# Minibinder mutations against Leptospira toxin RelE

Target, toxin RelE from Leptospira: MKRIFIHLSDFDLFWKKAGLEDEELKKLQEFLLENPKYGPVIKGSNGIRKIRWKKKGIGKSGGVRVFYLDIEEFSVLFLITLLEKNDKENLSKKELVVLAELVTSLKELIQSKRVQHEKRK

Starting minibinder: EIEYIFYLNLEKGEAEAYSVKDGKLIFYLKLDDEGNSYFKIPEDPEFQKYNDIFLKLFEIFKKLQ

The predicted pose of the binder on its target:
Amino acid sequence: MKRIFIHLSDFDLFWKKAGLEDEELKKLQEFLLENPKYGPVIKGSNGIRKIRWKKKGIGKSGGVRVFYLDIEEFSVLFLITLLEKNDKENLSKKELVVLAELVTSLKELIQSKRVQHEKRK
Amino acid sequence: EIEYIFYLNLEKGEAEAYSVKDGKLIFYLKLDDEGNSYFKIPEDPEFQKYNDIFLKLFEIFKKLQ
């Protein structure tokens, strides 16, 4: 099945700052395409998931925590942001509130589109 | 398989999409320095749907600032 990947602007910036290359980003995308529900949902985020991603073969221990949202009904996966190992383990409460409100609004928009489609008959 | 990659900049209120197959820019919502919008939206209804979603997300993000 096809999915559209939406990269929030901070994601690509942080990916490069973590020393990760475009080829590794492709591997992340392919992994999430095959395993969209792999990461556990962050409590209070209304569906945002977190996974750990390690870069192999560089000699620097390091991973990133990738935050993403999979909306199966819309075939969309958001790559939201990432935190490096030395950063906080999780997003702040403020960041989670903002993201949760964005997710809620997106889900309402999707629900409105589905209701309109069904009522067209 | 992944056909398109979208980039969404909530702070700027901009978005763009590239075809994975050939790397061509096929969709964009941009603002110039004066705040005027310029855009390219394919006729495929899916892209109109994404355009509507992005505009709504831009509004929501702006209010949350």

Every structure here was predicted, and every binding outcome was inferred from those predictions rather than measured.

## Y4F

Predicted affinity after Y4F stood far below that of the starting sequence, which remained the working design. Y4, in the binder's first strand, had only grazed the target's I4 and F5, yet without its hydroxyl the complex could not be modelled reliably. Such marginal contacts did not explain so large a loss.

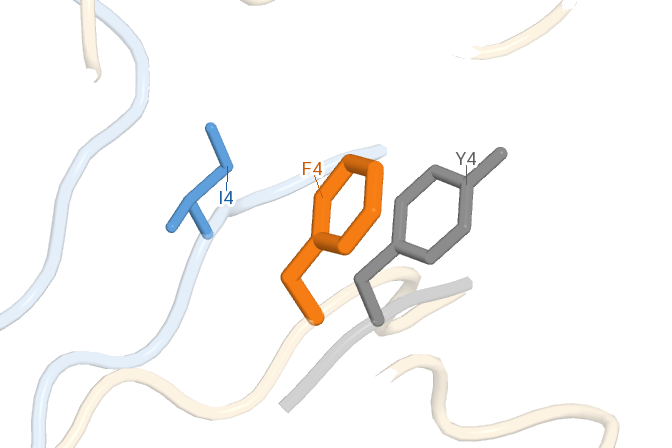
Y4F beside the target's I4, with the old side chain in gray, the new one in orange and target residues in blue. Here and below, any dashes link polar atoms that lie close in one sampled model; the discussion ignores those that don't recur across predictions.

## E1D

With E1D, the binder was predicted to hold the target less firmly, and E1 stayed. This N-terminal glutamate had brushed the target's M1, K2, R3 and L33. The shorter aspartate formed backbone hydrogen bonds with target M1 and R3, but binder Y7 lost contact with target D12. The extra bonding at the terminus apparently did not make up for changes further along the chain.

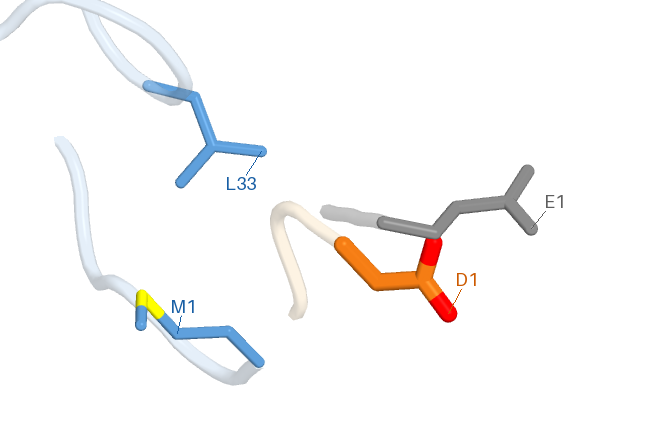
E1D with the target's M1 and L33.

## K49I

Engineered into the working design, K49I preserved predicted binding but was not adopted. Lysine and isoleucine at this position in the binder's helix both rested against the target's F74. The hydrocarbon part of either side chain seemed sufficient for that contact, with no evident need for a charge.

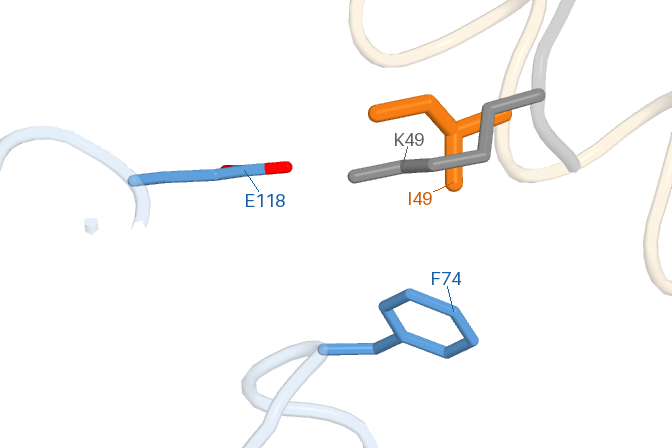
K49I with the target's F74 and E118.

## Y7R

Computed affinity after Y7R fell far below that of the working design, so tyrosine was retained. From the binder's first strand, Y7 had lain against the target's H7 and D12. Arginine might in principle have paired with the aspartate, but the mutant had no dependable placement on the target. A flexible, charged chain was probably a poor substitute for the flat ring.

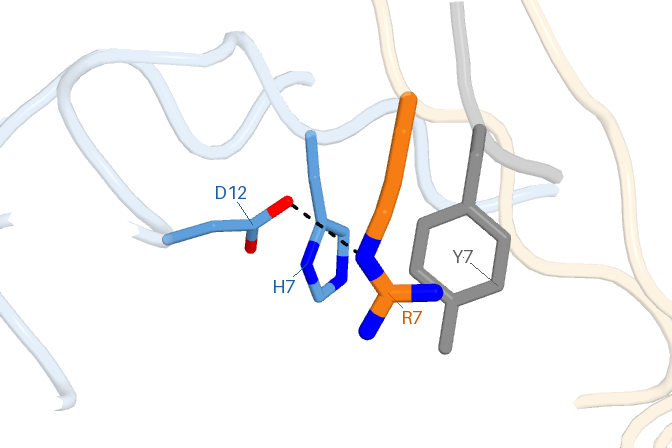
Y7R with the target's H7 and D12.

## I53D

With I53D, the modelled binder held the target far less firmly, and the mutation was discarded. I53, in the binder's helix, had made a hydrophobic contact with the target's L109, whereas the aspartate mutant yielded no trustworthy complex. It likely suffered both from losing nonpolar bulk and from placing a charge where water would have to be stripped away.

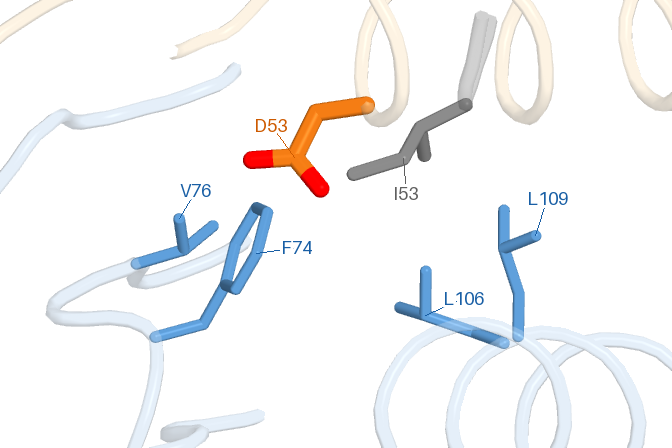
I53D laid onto the earlier design's pose, with the target's F74, V76, L106 and L109.

## Y50A

The Y50A mutation left predicted binding about the same, and the working design did not change. The binder's helical Y50 had leaned on the target's I4, while alanine made no lasting contact. Nearby, binder K49 gained a hydrogen bond to the backbone of target F74. Either the tyrosine had contributed little or the new bond offset its removal.

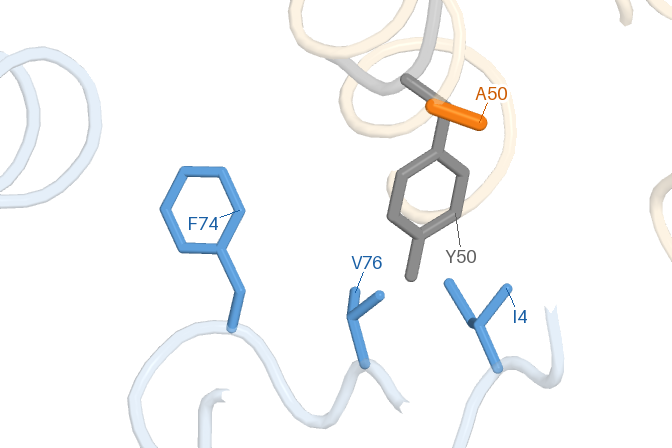
Y50A with the target's I4, F74 and V76.

## I53V

Predicted affinity after I53V stood below that of the working design, which kept its isoleucine. Valine touched the target's F74 instead of L109. In the binder's helix, K56 gained contact with target S105, but I60 lost that residue and F54 lost target I6. Together with the aspartate result, this suggested that position 53 needed enough hydrophobic bulk to seat the helix.

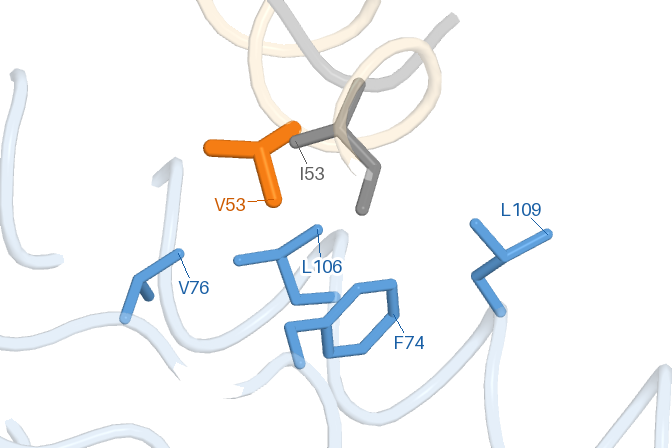
I53V with the target's F74, V76, L106 and L109.

## N9K

With N9K, the binder was expected to grip the target less firmly, so N9 remained. The asparagine, in the binder's first strand, had sat against the target's S9, which lysine hardly reached. Binder I5 gained contact with target F5, and binder L10 a backbone hydrogen bond to target S9, but binder F6 came away from target I6. The longer, charged side chain may have disturbed how the strands fitted together.

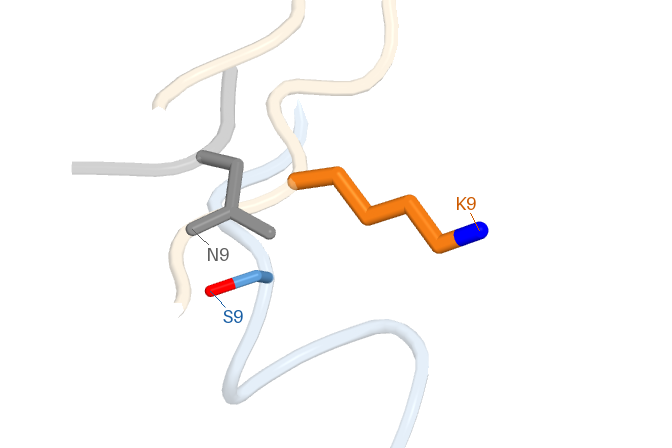
N9K with the target's S9.

## Y50F

Introduced into the working design, Y50F preserved computed binding and was not carried forward. Phenylalanine kept the contact with the target's I4 and added one with V76. The tyrosine hydroxyl therefore appeared dispensable, although the additional contact from the ring brought no clear benefit.

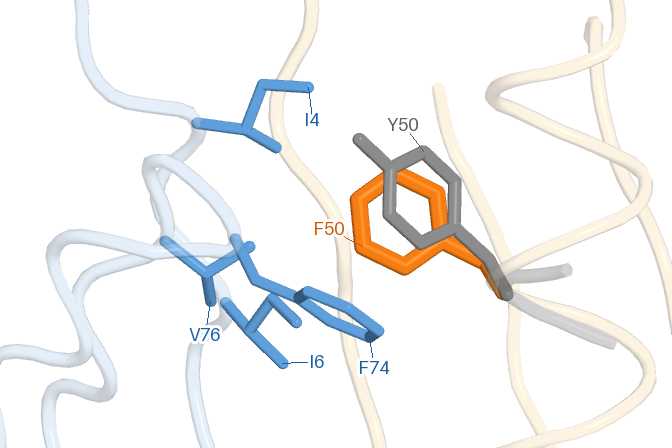
Y50F with the target's I4, I6, F74 and V76.

## F6L

Modelled affinity after F6L was below that of the working design, and F6 stayed. This binder residue had paired its backbone with the target's F5 and H7 while its ring covered target I4 and I6. With leucine, the binder's position on the target became uncertain. Leucine can form the same backbone bonds, so the loss probably came from replacing the broad ring with a smaller, branched group.

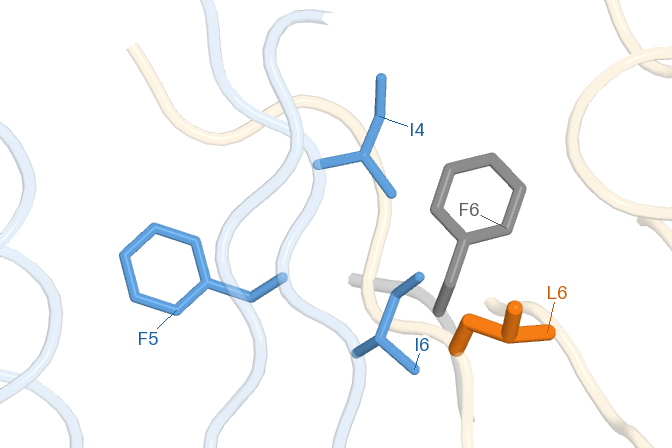
F6L with the target's I4, F5 and I6.

## Y50M

With Y50M, the binder was predicted to hold the target more firmly, and this mutant became the working design. Where tyrosine had met only the target's I4, methionine reached I4, I6 and V76. Binder K49 gained a hydrogen bond to the backbone of target F74, while binder Y7 lost target D12 and binder K56 lost target L109.

The K49 bond had also appeared with alanine, without a net gain. The likelier advantage was that flexible methionine fitted this hydrophobic patch more fully than either an aromatic ring or a methyl group.

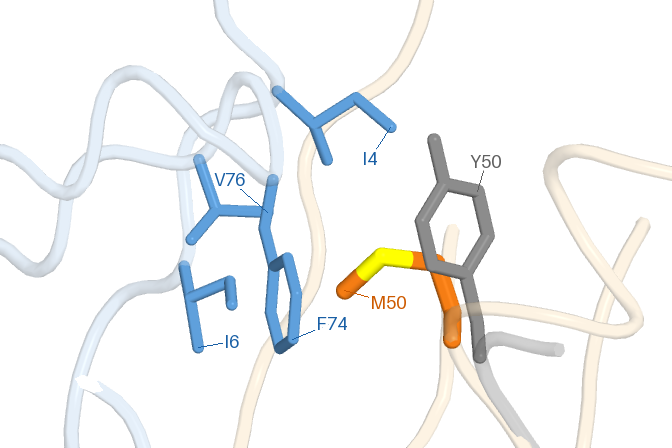
Y50M with the target's I4, I6, F74 and V76.

## Y28K

Engineered into the new working design, Y28K loosened predicted binding and was dropped. Neither residue at this site in the binder's third strand kept a consistent contact with the target. Binder E1, E3 and Y4 gained contacts near the target's N-terminus, but binder F6 lost target I4, and binder M50 lost target I6 and V76. The effect was presumably indirect, perhaps because the tyrosine had supported the binder's own fold.

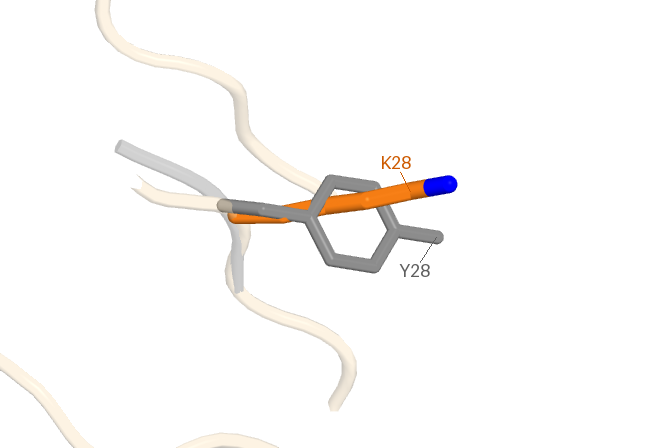
Y28K, with no target residue close enough to be drawn.

## Y7L

Predicted affinity after Y7L stood far below that of the working design, so Y7 was kept. Leucine still touched the target's H7, but contacts shifted along the binder's helix. Binder I53 gained target F78 and binder K56 regained target L109, while the binder's M50, F54 and L57 lost the target's V76, I6 and L102, respectively. Hydrophobicity alone seemed insufficient at position 7, where tyrosine may have helped align the whole interface.

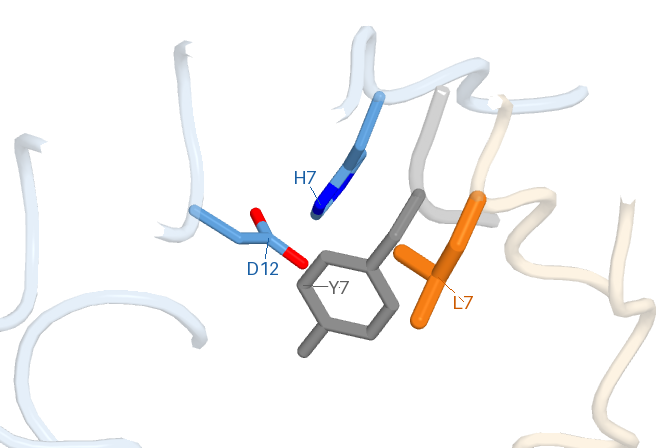
Y7L with the target's H7 and D12.

## I2V

With I2V, the modelled binder held the target less firmly, and the mutation was set aside. In the binder's N-terminal loop, I2 had spanned the target's F5 and Q29, whereas valine reached only F5. Further away, binder L57 exchanged target L102 for L106, and the binder's K56 and L64 picked up the target's L109 and L102, respectively. The simplest reading was that valine was too short to cover the site.

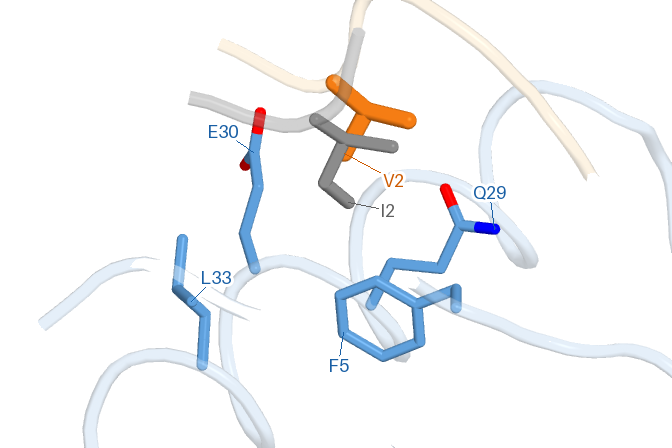
I2V with the target's F5, Q29, E30 and L33.

## I60T

The I60T mutation tightened predicted binding and joined Y50M in the working design. In the binder's helix, I60 had contacted the target's V98 and L102. Threonine kept L102 and gave up V98 for target S105, to which it formed a hydrogen bond. Salt bridges also appeared between binder E46 and target K2 and between binder K56 and target E108, and binder D52 settled against target K113.

Threonine, with both a methyl and a hydroxyl, plausibly suited a spot where leucine and serine lay side by side. The more distant contacts may also have contributed.

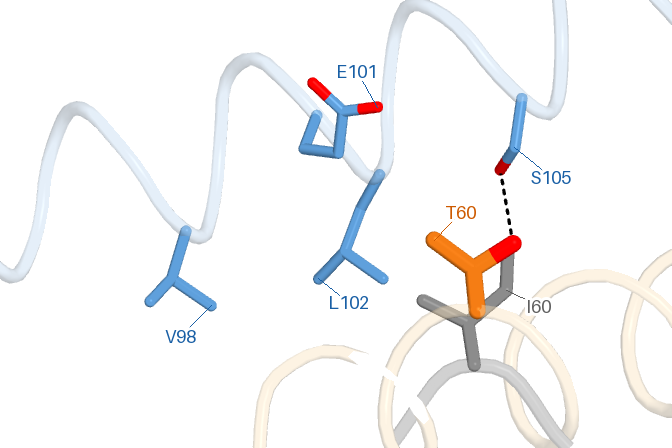
I60T with the target's V98, E101, L102 and S105.

## K49I with M50 and T60

Computed affinity after K49I stood below that of the current working design, and lysine stayed. Binder K49 now hydrogen-bonded to the backbone of the target's F74 as well as resting against that residue, and isoleucine kept only the nonpolar contact. Binder N9 also lost target S9, and binder E46 lost target I4. The same mutation had been neutral before the hydrogen bond existed, which suggested that lysine's value depended on its surroundings.

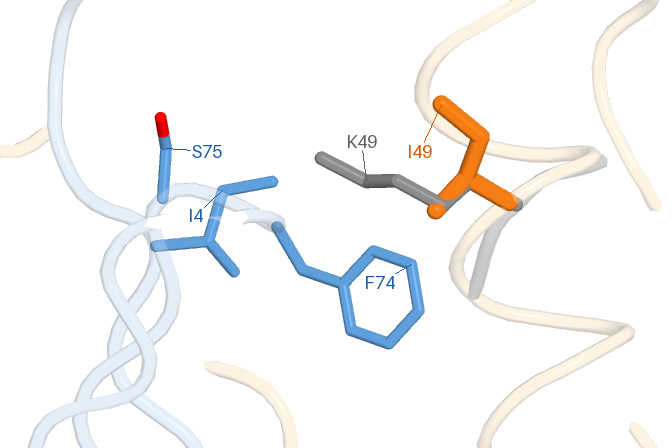
K49I with the target's I4, F74 and S75.

## Y7A

With Y7A, the binder was predicted to hold the target far less firmly, leaving the working design unchanged. Alanine only skimmed the target's H7 and D12. The binder's E46 lost its salt bridge to target K2, and its M50 and F54 lost target V76 and I6, respectively. New contacts from binder E3, L10 and I53 evidently did not compensate. Arginine, leucine and alanine had now all fared much worse than tyrosine, pointing to a need for its ring, its hydroxyl or both.

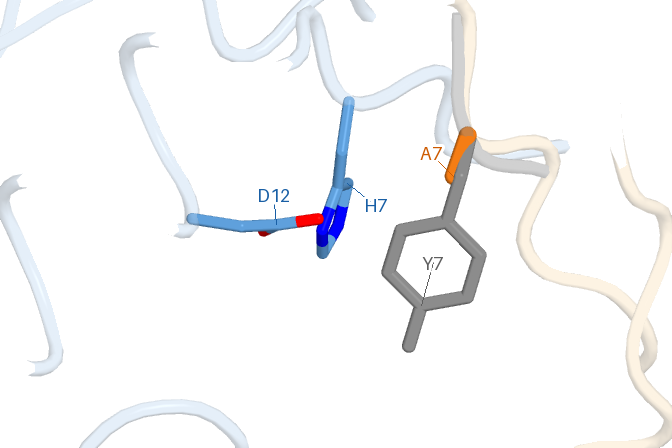
Y7A with the target's H7 and D12.

## D52E

Built into the working design, D52E preserved modelled binding but was not retained. From the binder's helix, both acids formed a salt bridge with the target's K113, although glutamate lacked the close packing that aspartate had against it. The charge pairing appeared to tolerate either side-chain length.

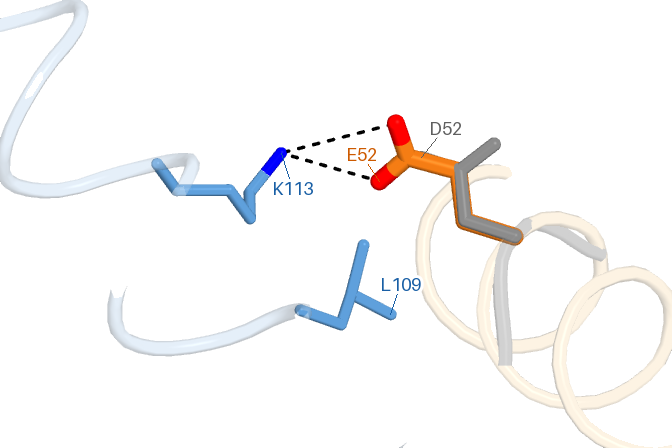
D52E with the target's L109 and K113.

## E46Y

Predicted affinity after E46Y stood far below that of the working design, which kept E46. This glutamate in the binder's helix had formed a salt bridge with the target's K2 and touched I4. Tyrosine kept only the I4 contact. Binder K49 also lost its hydrogen bond to target F74, binder M50 lost target I4, and binder K56 lost its salt bridge to target E108. Although the binder's Y4 and I53 gained contacts, removing the charge and adding a bulky ring probably unsettled the helix's fit.

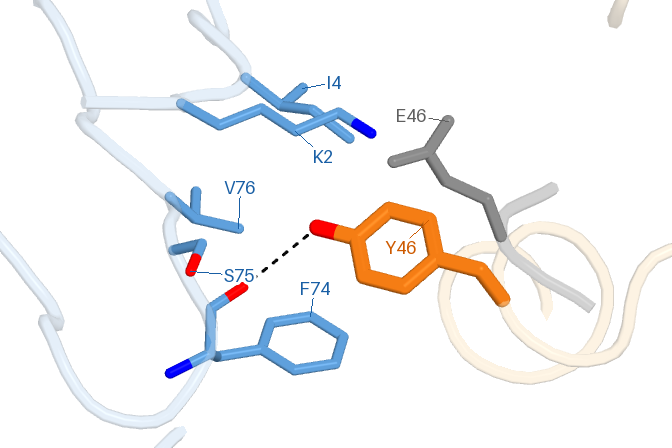
E46Y with the target's K2, I4, F74, S75 and V76.

## Final design

The best design overall carried Y50M and I60T. It was predicted to bind far better than the starting minibinder, and its interface was modelled with confidence.

Final sequence: EIEYIFYLNLEKGEAEAYSVKDGKLIFYLKLDDEGNSYFKIPEDPEFQKMNDIFLKLFETFKKLQ

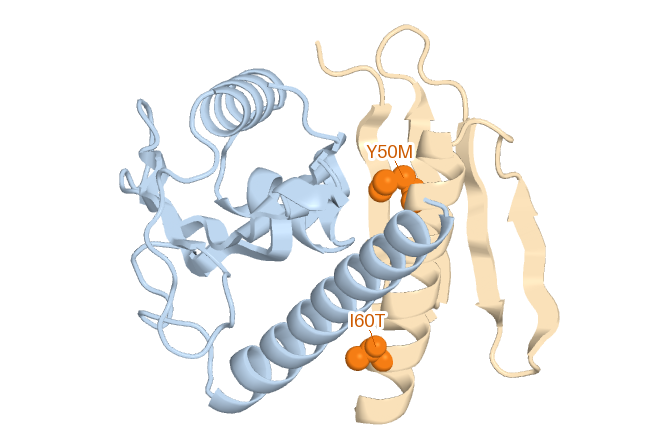
The whole final complex, with the target in pale blue, the binder in pale orange and the side chains that differ from the start as orange spheres.

## What the predictions favor against RelE

The predictions favored a binder strand paired with the target's first strand, with the binder's F6 and L8 making backbone hydrogen bonds to the target's F5, H7 and S9. Around that pairing, the preferred binder residues were phenylalanine at 6 over target I4 and I6, tyrosine at 7 against target H7, asparagine at 9 beside target S9, and isoleucine at 2 across target F5 and Q29.

The binder's helix did best with flexible methionine at 50, reaching the target's I4, I6 and V76, and with hydrophobic isoleucine at 53. Binder F54, L57, F61 and L64 extended the nonpolar surface but were never varied. At 60, threonine was favored for its fit to target L102 and S105. Polar contacts completed the interface: binder E46 with target K2, binder K49 with the backbone of target F74, either acid at binder position 52 with target K113, and the unvaried binder K56 with target E108.

The models argued against shortening the binder's side chains at 1, 2, 6 or 53, putting a charge at 9 or 53, replacing Y7, or giving up established polar contacts at 46 and 49. They also favored keeping the binder's Y4 and Y28, even though those tyrosines had little or no direct contact with the target.